User: The target is UPF0098 protein CT_736 from Chlamydia trachomatis serovar D: MQLTSQAFSYGRPIPKKYSCQGVGISPPLSFSDVPREAKSLVLIVEDPDVPPSVREDGLWIHWIVYNLSPVVSNLAEGAQIFAVQGLNTAGEIGYCPPCPPDAKHRYYFYAYALDVVLSDEEGVTKEQLLEAMDGHIIATAELMGTYEKD

The starting design is a 73-residue minibinder: QPDYSSMSYSEILELLAEEAGIDASDIDEDDEQVRAALRAVSEGGGEDVEEDRQQMVRMLRRIKRRLQRQQQQ

Co-folded model of the target and the binder:
């Protein structure tokens, strides 16, 4: 399974358009080679470069999507999500754009293929989602982009 | 039961939107997620047609709930 973006390659800068210094919409994403057994997809976007003085775990959750149909091969930029979305670290449902206050940060986009469909309950946290996914992950993929404020 | 492979995307959408309880005119047929689900129902073939149909009906029901929340605000 692969996760890619038409807007940036692995390890390259995320365009300003998808950050707090631009429109702040979600980037375009593509899923390929999804297992035929997959019943749903999960997307988790996170920044592990948060200073410990801001967050003890050094982690900011930017986006949680689950129960995405495994036949969805593309999400357009700024797409309405016809799946379920969880809580980001700002306490909001949906995409939180990159807005690193201090330096260049890494933004990891993790995709998971599951052999089940999860509950359609909205607003779950990453911890709750990982518990629900335990024992059901049949494939994973990773995309990473960087961002630094002007 | 239907032979989805002989139907247009608009015909499939109307049928499955009725099952989901949403007006097909409220759905953007050109949305990439909607088109991917329609393609899977029409072209997926084999033993997984029922799974592809269920995936699309779930998507349509989520769209219905989103629209209902927007109307109630």
């Amino acid at each position: 399974m692969q996760l890619t973006s038409q807007a940036f390659s692995y390890g390259r800068p995320i365009p300003k358009k998808y950050s707090c210094q631009g429109v702040g919409i979600s980037p375009p994403l593509s899923f390929s080679d999804v297992p035929r057994e997959a019943k749903s997809l999960v997307l988790i976007v996170e920044d592990p470069d948060v200073p410990p003085s801001v967050r003890e775990d050094g982690l900011w959750i930017h986006w949680i999507v689950y129960n995405l149909s495994p036949v969805v091969s593309n999400l357009a930029e700024g797409a309405q999500i016809f799946a379920v979305q969880g809580l980001n670290t700002a306490g909001e449902i949906g995409y939180c754009p990159p807005c690193p206050p201090d330096a260049k940060h890494r933004y990891y986009f993790y995709a998971y293929a599951l052999d089940v469909v999860l509950s359609d309950e909205e607003g779950v946290t990453k911890e709750q989602l990982l518990e629900a996914m335990d024992g059901h992950i049949i494939a994973t993929a990773e995309l990473m982009g960087t961002y630094e404020k002007d | 039961q239907p032979d989805y492979s002989s139907m247009s995307y608009s015909e499939i959408l109307e049928l499955l939107a009725e099952e989901a309880g949403i007006d097909a005119s409220d759905i953007d047929e050109d949305d990439e997620q909607v088109r991917a689900a329609l393609r899977a129902v029409s072209e997926g073939g084999g033993e997984d047609v029922e799974e592809d149909r269920q995936q699309m009906v779930r998507m349509l029901r989520r769209i219905k709930r989103r629209l209902q929340r927007q109307q109630q605000q």

How does it sit?

Model: All structures and outcomes here are computed, not measured. Binder Asp31, Gln33, Val34, Met59 and Ile63 surround Phe82, in a target loop. Along the binder's third helix, Glu51 forms a salt bridge with target Lys39, Arg62 and Arg65 with target Asp120, and Arg69 with target Glu122.

User: Ala37, in the binder's second helix, grazes target Val71. What does Ala37→Leu do?

Model: It is predicted to stabilize the complex and becomes the incumbent, the design that new substitutions build on. Leucine rests against target Ser69 and Val71, probably filling space that alanine leaves empty.

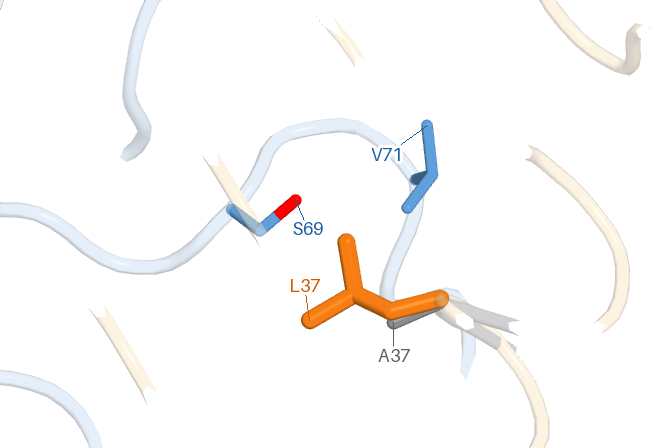
Ala37→Leu beside target Ser69 and Val71, with the old side chain gray, the new one orange and target residues blue. In every panel, a dashed line is a polar contact in that particular model; some don't hold up in repeat predictions, and the text doesn't count them.

User: Besides its salt bridge, binder Arg62 contacts target Ala83, Val84 and the Phe82 backbone. How about Arg62→Trp?

Model: Predicted affinity is probably lower, so arginine stays. Tryptophan lies against target Ala83, Val84, Asp120 and Glu122, which may not repay the lost salt bridge and backbone hydrogen bond.

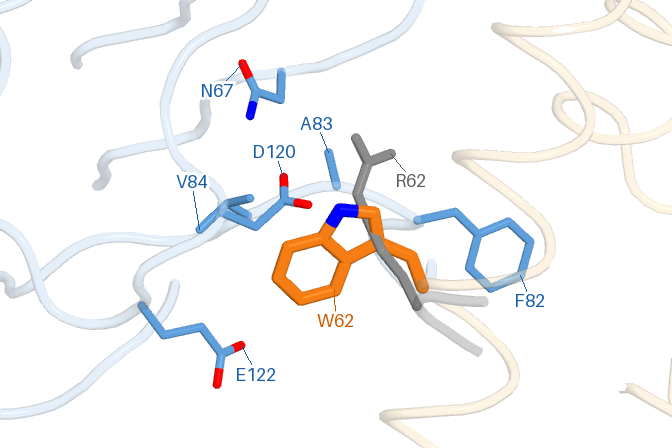
Arg62→Trp with target Phe82, Ala83, Val84 and Asp120.

User: Binder loop residue Glu47 has no lasting contact, Arg58 brushes target Val117, and Ile63 meets target Phe82. What of Glu47→Trp + Arg58→Met + Ile63→Val?

Model: This variant underperforms in silico and is dropped. Tryptophan gains contacts with target Arg36, Ala38, Pro70 and Val71, methionine skims Asp120, and valine keeps Phe82. Binder Gln33 loses a hydrogen bond to the target, but no single substitution can be blamed.

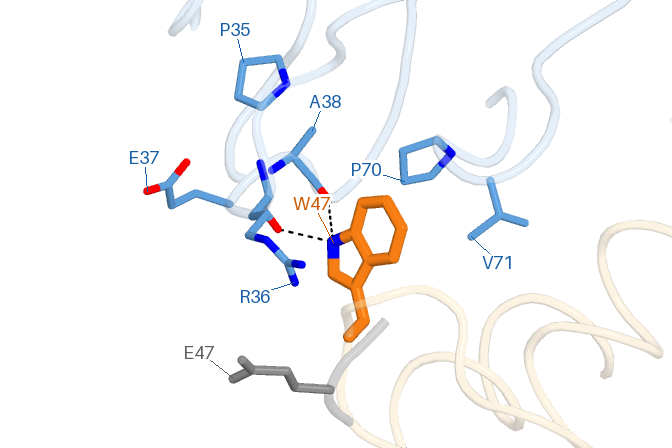
Glu47→Trp with target Arg36, Ala38, Pro70 and Val71.

User: Binder Ala36, in the second helix, touches target Val72. And Ala36→Met?

Model: Predicted affinity is about the same, and alanine stays. Methionine meets the same valine, while gains and losses elsewhere may cancel.

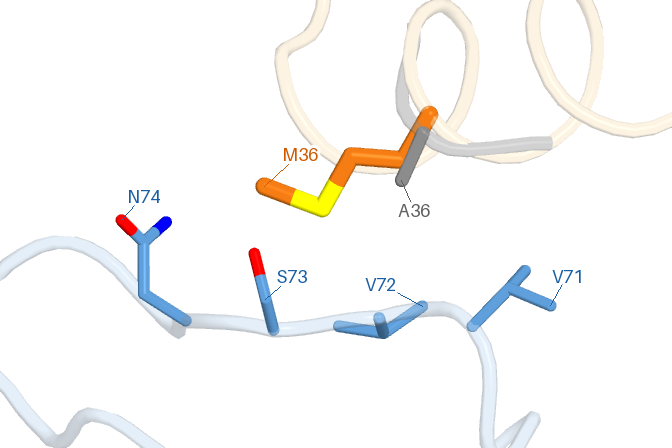
Ala36→Met near target Val72 and Asn74.

User: Binder Gln33, on that helix, nestles against target Val72, Leu75 and Phe82 and hydrogen-bonds to the Gln80 and Phe82 backbone. What about Gln33→Val?

Model: It is computed to be highly unfavorable and is discarded. No reliable binding arrangement emerges, plausibly because valine's side chain cannot make those hydrogen bonds.

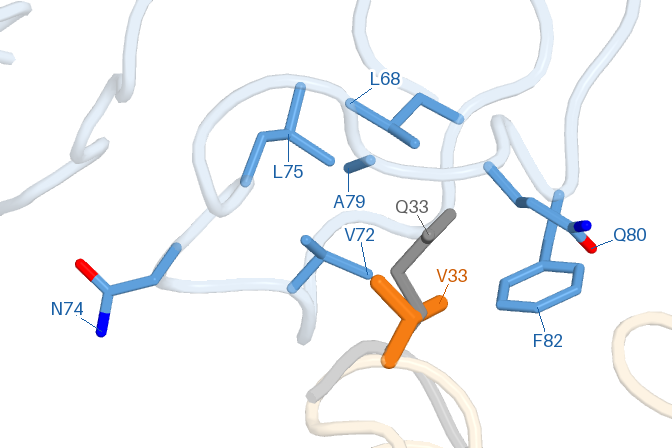
Gln33→Val with target Val72, Leu75, Gln80 and Phe82.

User: Binder Ile12, in the first helix, lacks a steady target partner, while Met59 and Ile63 touch target Phe82. How does Ile12→Leu + Met59→Tyr + Ile63→Leu fare?

Model: Predicted affinity is far lower, and the incumbent stands. The binder cannot be placed with confidence. Tyrosine might crowd target Phe82, though its effect is not isolated.

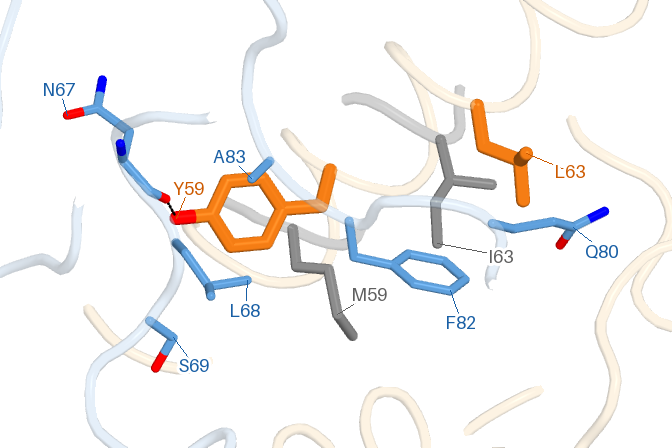
Met59→Tyr and Ile63→Leu around target Phe82.

User: Back at binder Gln33, with its packing and backbone bonds, what does Gln33→Leu do?

Model: It is predicted to destabilize the complex severely, so glutamine stays. Placement is again uncertain. Leucine is close to glutamine in size, which suggests that the amide is what both replacements lack.

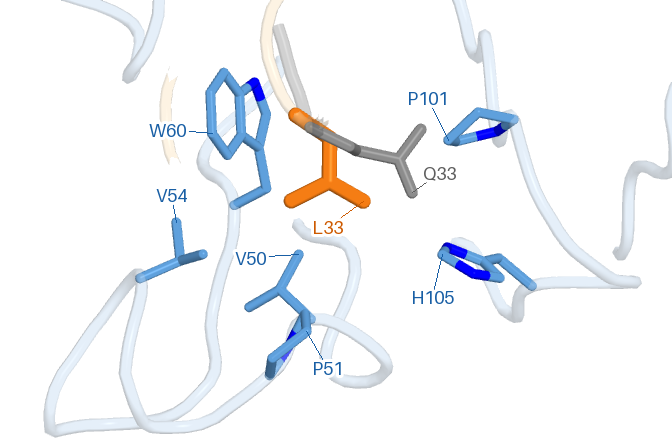
Gln33→Leu, with the old binder laid onto the new pose, near target Val50, Trp60 and His105.

User: Binder Asp52, in the third helix, just reaches target Val71. And Asp52→Asn?

Model: This outperforms in silico and becomes the incumbent. Asparagine still only grazes that valine, but binder Asp48 gains a salt bridge with target Arg36. Removing a nearby negative charge may favor that pairing.

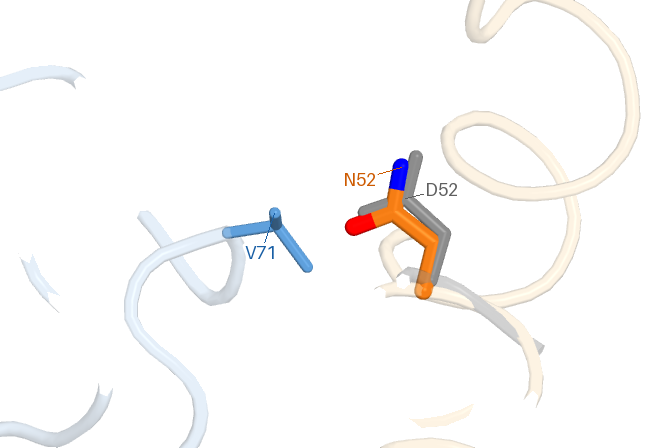
Asp52→Asn beside target Val71.

User: Binder Leu15, in the first helix, has no regular target contact. What about Leu15→Asp?

Model: It is predicted to be harmless, but is not adopted. Aspartate also stays off the target. Binder Asp48 loses its salt bridge, so that bridge may not explain the previous gain.

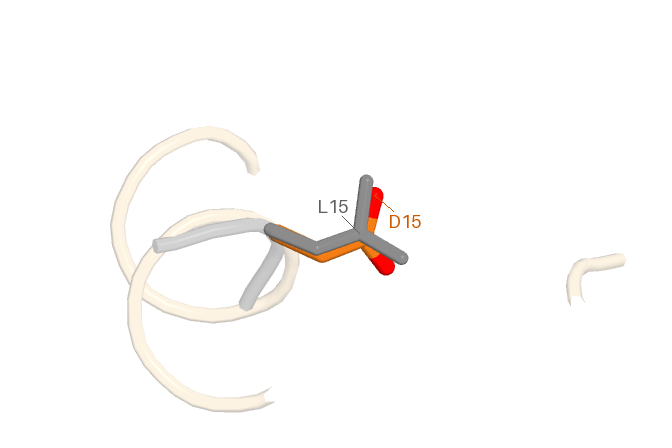
Leu15→Asp, with no target residue close enough to draw.

User: Binder Arg66, in the third helix, hydrogen-bonds to the backbone of target Ile81. How about Arg66→Tyr?

Model: It is computed to be roughly neutral, leaving the incumbent in place. Tyrosine leans on target Gln80 and hydrogen-bonds to it, a gain perhaps offset by binder Arg65 losing its salt bridge.

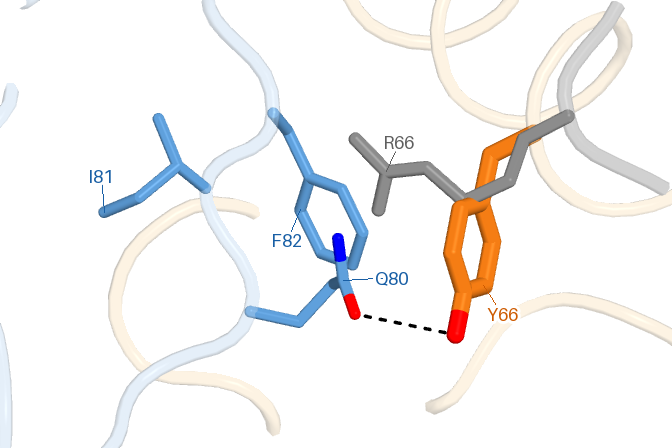
Arg66→Tyr with target Gln80, Ile81 and Phe82.

User: Binder Met59 presses against target Phe82. What happens with Met59→Leu?

Model: Predicted affinity is lower, so methionine remains. Leucine still meets the ring, so the contacts explain little. An unbranched, flexible chain may simply fit better.

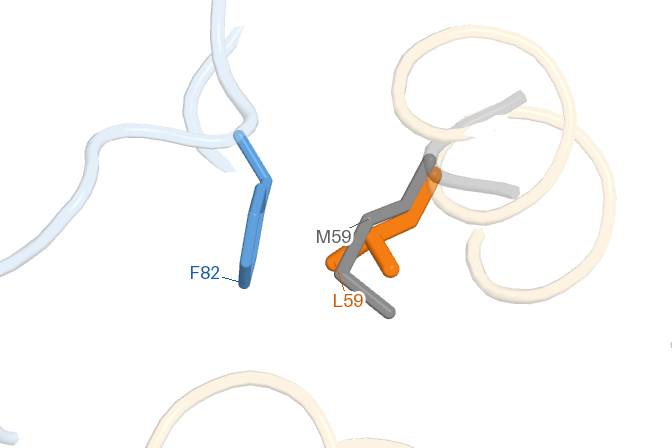
Met59→Leu beside target Phe82.

User: Binder loop residues Asp26 and Ile27 lack stable target contacts, while Leu37 covers target Ser69 and Val71. What of Asp26→Asn + Ile27→Val + Leu37→Ala?

Model: The combination is predicted to be harmful and is set aside. The loop positions stay unengaged, and alanine hardly reaches target Val71. Losing leucine is the likely cause, given its earlier benefit alone.

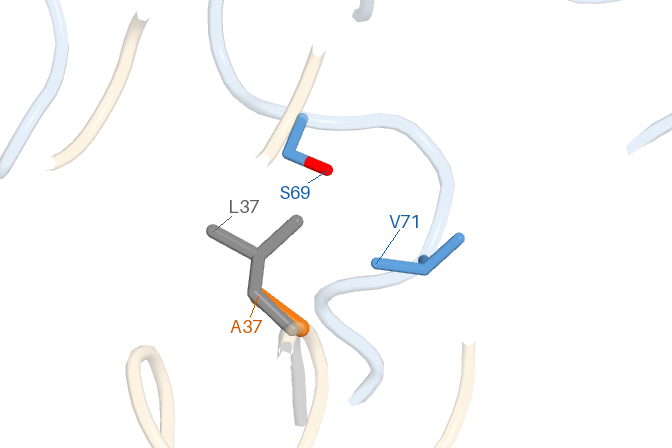
Leu37→Ala with target Ser69 and Val71.

User: Binder Ser6, in a loop, and Val49, in the third helix, have no steady target partners, and Arg66 bonds to target Ile81. And Ser6→Ala + Val49→Leu + Arg66→Met?

Model: Predicted affinity is slightly higher, and all three enter the incumbent. Only methionine engages the target, at Gln80 and Phe82. Extra nonpolar cover for the ring is a plausible reason, but the other substitutions could contribute.

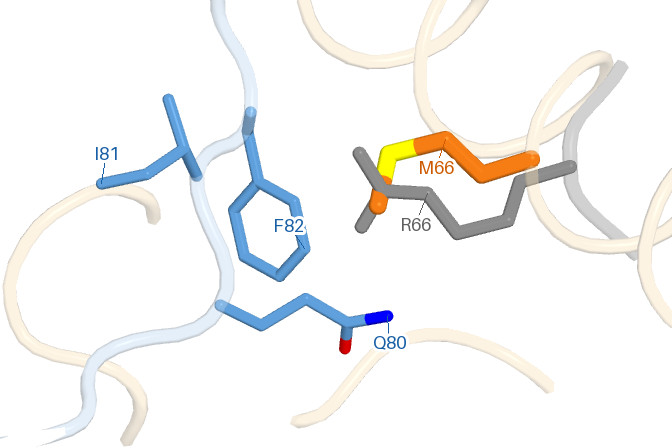
Arg66→Met with target Gln80, Ile81 and Phe82.

User: Binder Leu15, Ile27 and second-helix Ser42 make no persistent target contact. What does Leu15→Asp + Ile27→Val + Ser42→Asn do?

Model: It roughly ties in silico and is not kept. None of the new residues engages the target, which probably explains why.

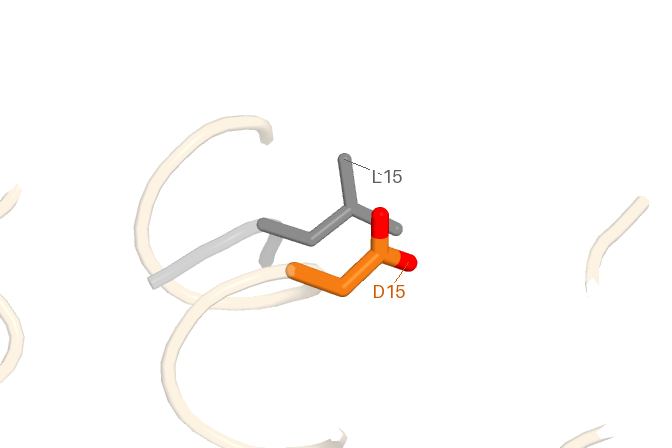
Leu15→Asp, with no target residue within drawing range.

User: Binder Ala36 touches target Val72, Arg62 holds target Asn67, Ala83 and Asp120, and Ile63 meets target Phe82. How about Ala36→Phe + Arg62→Gln + Ile63→Tyr?

Model: This is computed to be unfavorable, and the incumbent holds. On the target, phenylalanine reaches Val72 and Asn74, glutamine touches Phe82 and Ala83, and tyrosine keeps Phe82. As with tryptophan, binder position 62 loses its salt bridge and backbone bond, a possible cause that this variant cannot isolate.

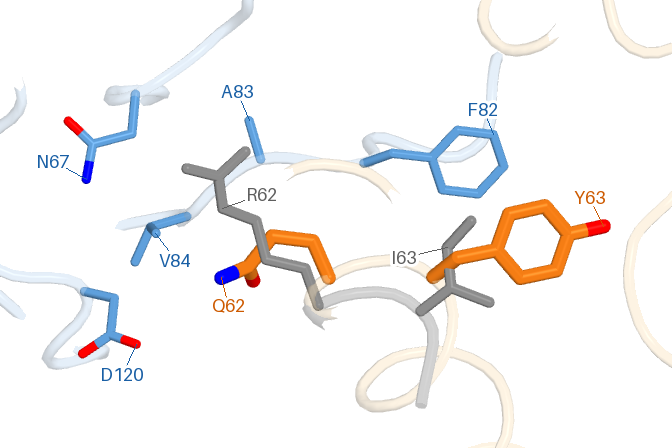
Arg62→Gln and Ile63→Tyr with target Asn67, Phe82, Ala83 and Asp120.

User: Binder Ala6 is unengaged, Leu37 rests on target Ser69 and Val71, and Met66 on target Gln80 and Phe82. What about Ala6→Ser + Leu37→Ala + Met66→Arg?

Model: It is predicted to destabilize the complex and is rejected. Serine finds no partner, alanine only skims target Val71, and arginine trades target Phe82 for the Ile81 backbone. Reduced nonpolar packing likely accounts for it.

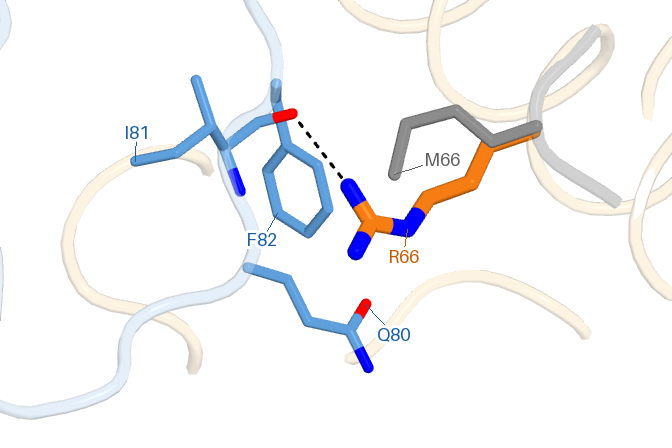
Met66→Arg with target Gln80, Ile81 and Phe82.

User: Which design comes out best?

Model: The one carrying Ser6→Ala + Ala37→Leu + Val49→Leu + Asp52→Asn + Arg66→Met. It far outperforms the start in silico, with moderate confidence in its predicted interface.

Its sequence is: QPDYSAMSYSEILELLAEEAGIDASDIDEDDEQVRALLRAVSEGGGEDLEENRQQMVRMLRRIKRMLQRQQQQ

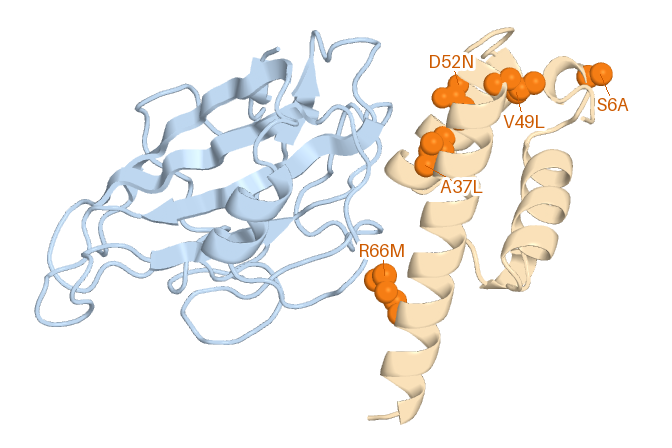
The whole final complex, with the target pale blue, the binder pale orange and side chains that differ from the start as orange spheres.

User: What does this target want from a binder?

Model: The predictions favor nonpolar side chains around target Phe82, supplied by binder Val34, Met59, Ile63 and, more tentatively, Met66. Beside them, binder Gln33 offers an amide to the target's loop backbone, and binder Leu37 has the reach to cover target Ser69 and Val71. On the binder's third helix, they favor neutral Asn52 and probably Arg62, within a row of arginines facing target Asp120 and Glu122.

They argue against giving the binder valine or leucine at 33, leucine at 59 or alanine at 37. Tyrosine at 59 or 63 is suspect, though it appears only in combinations. Added bulk or new contacts alone do not ensure higher predicted affinity, especially when existing hydrogen bonds and salt bridges are lost.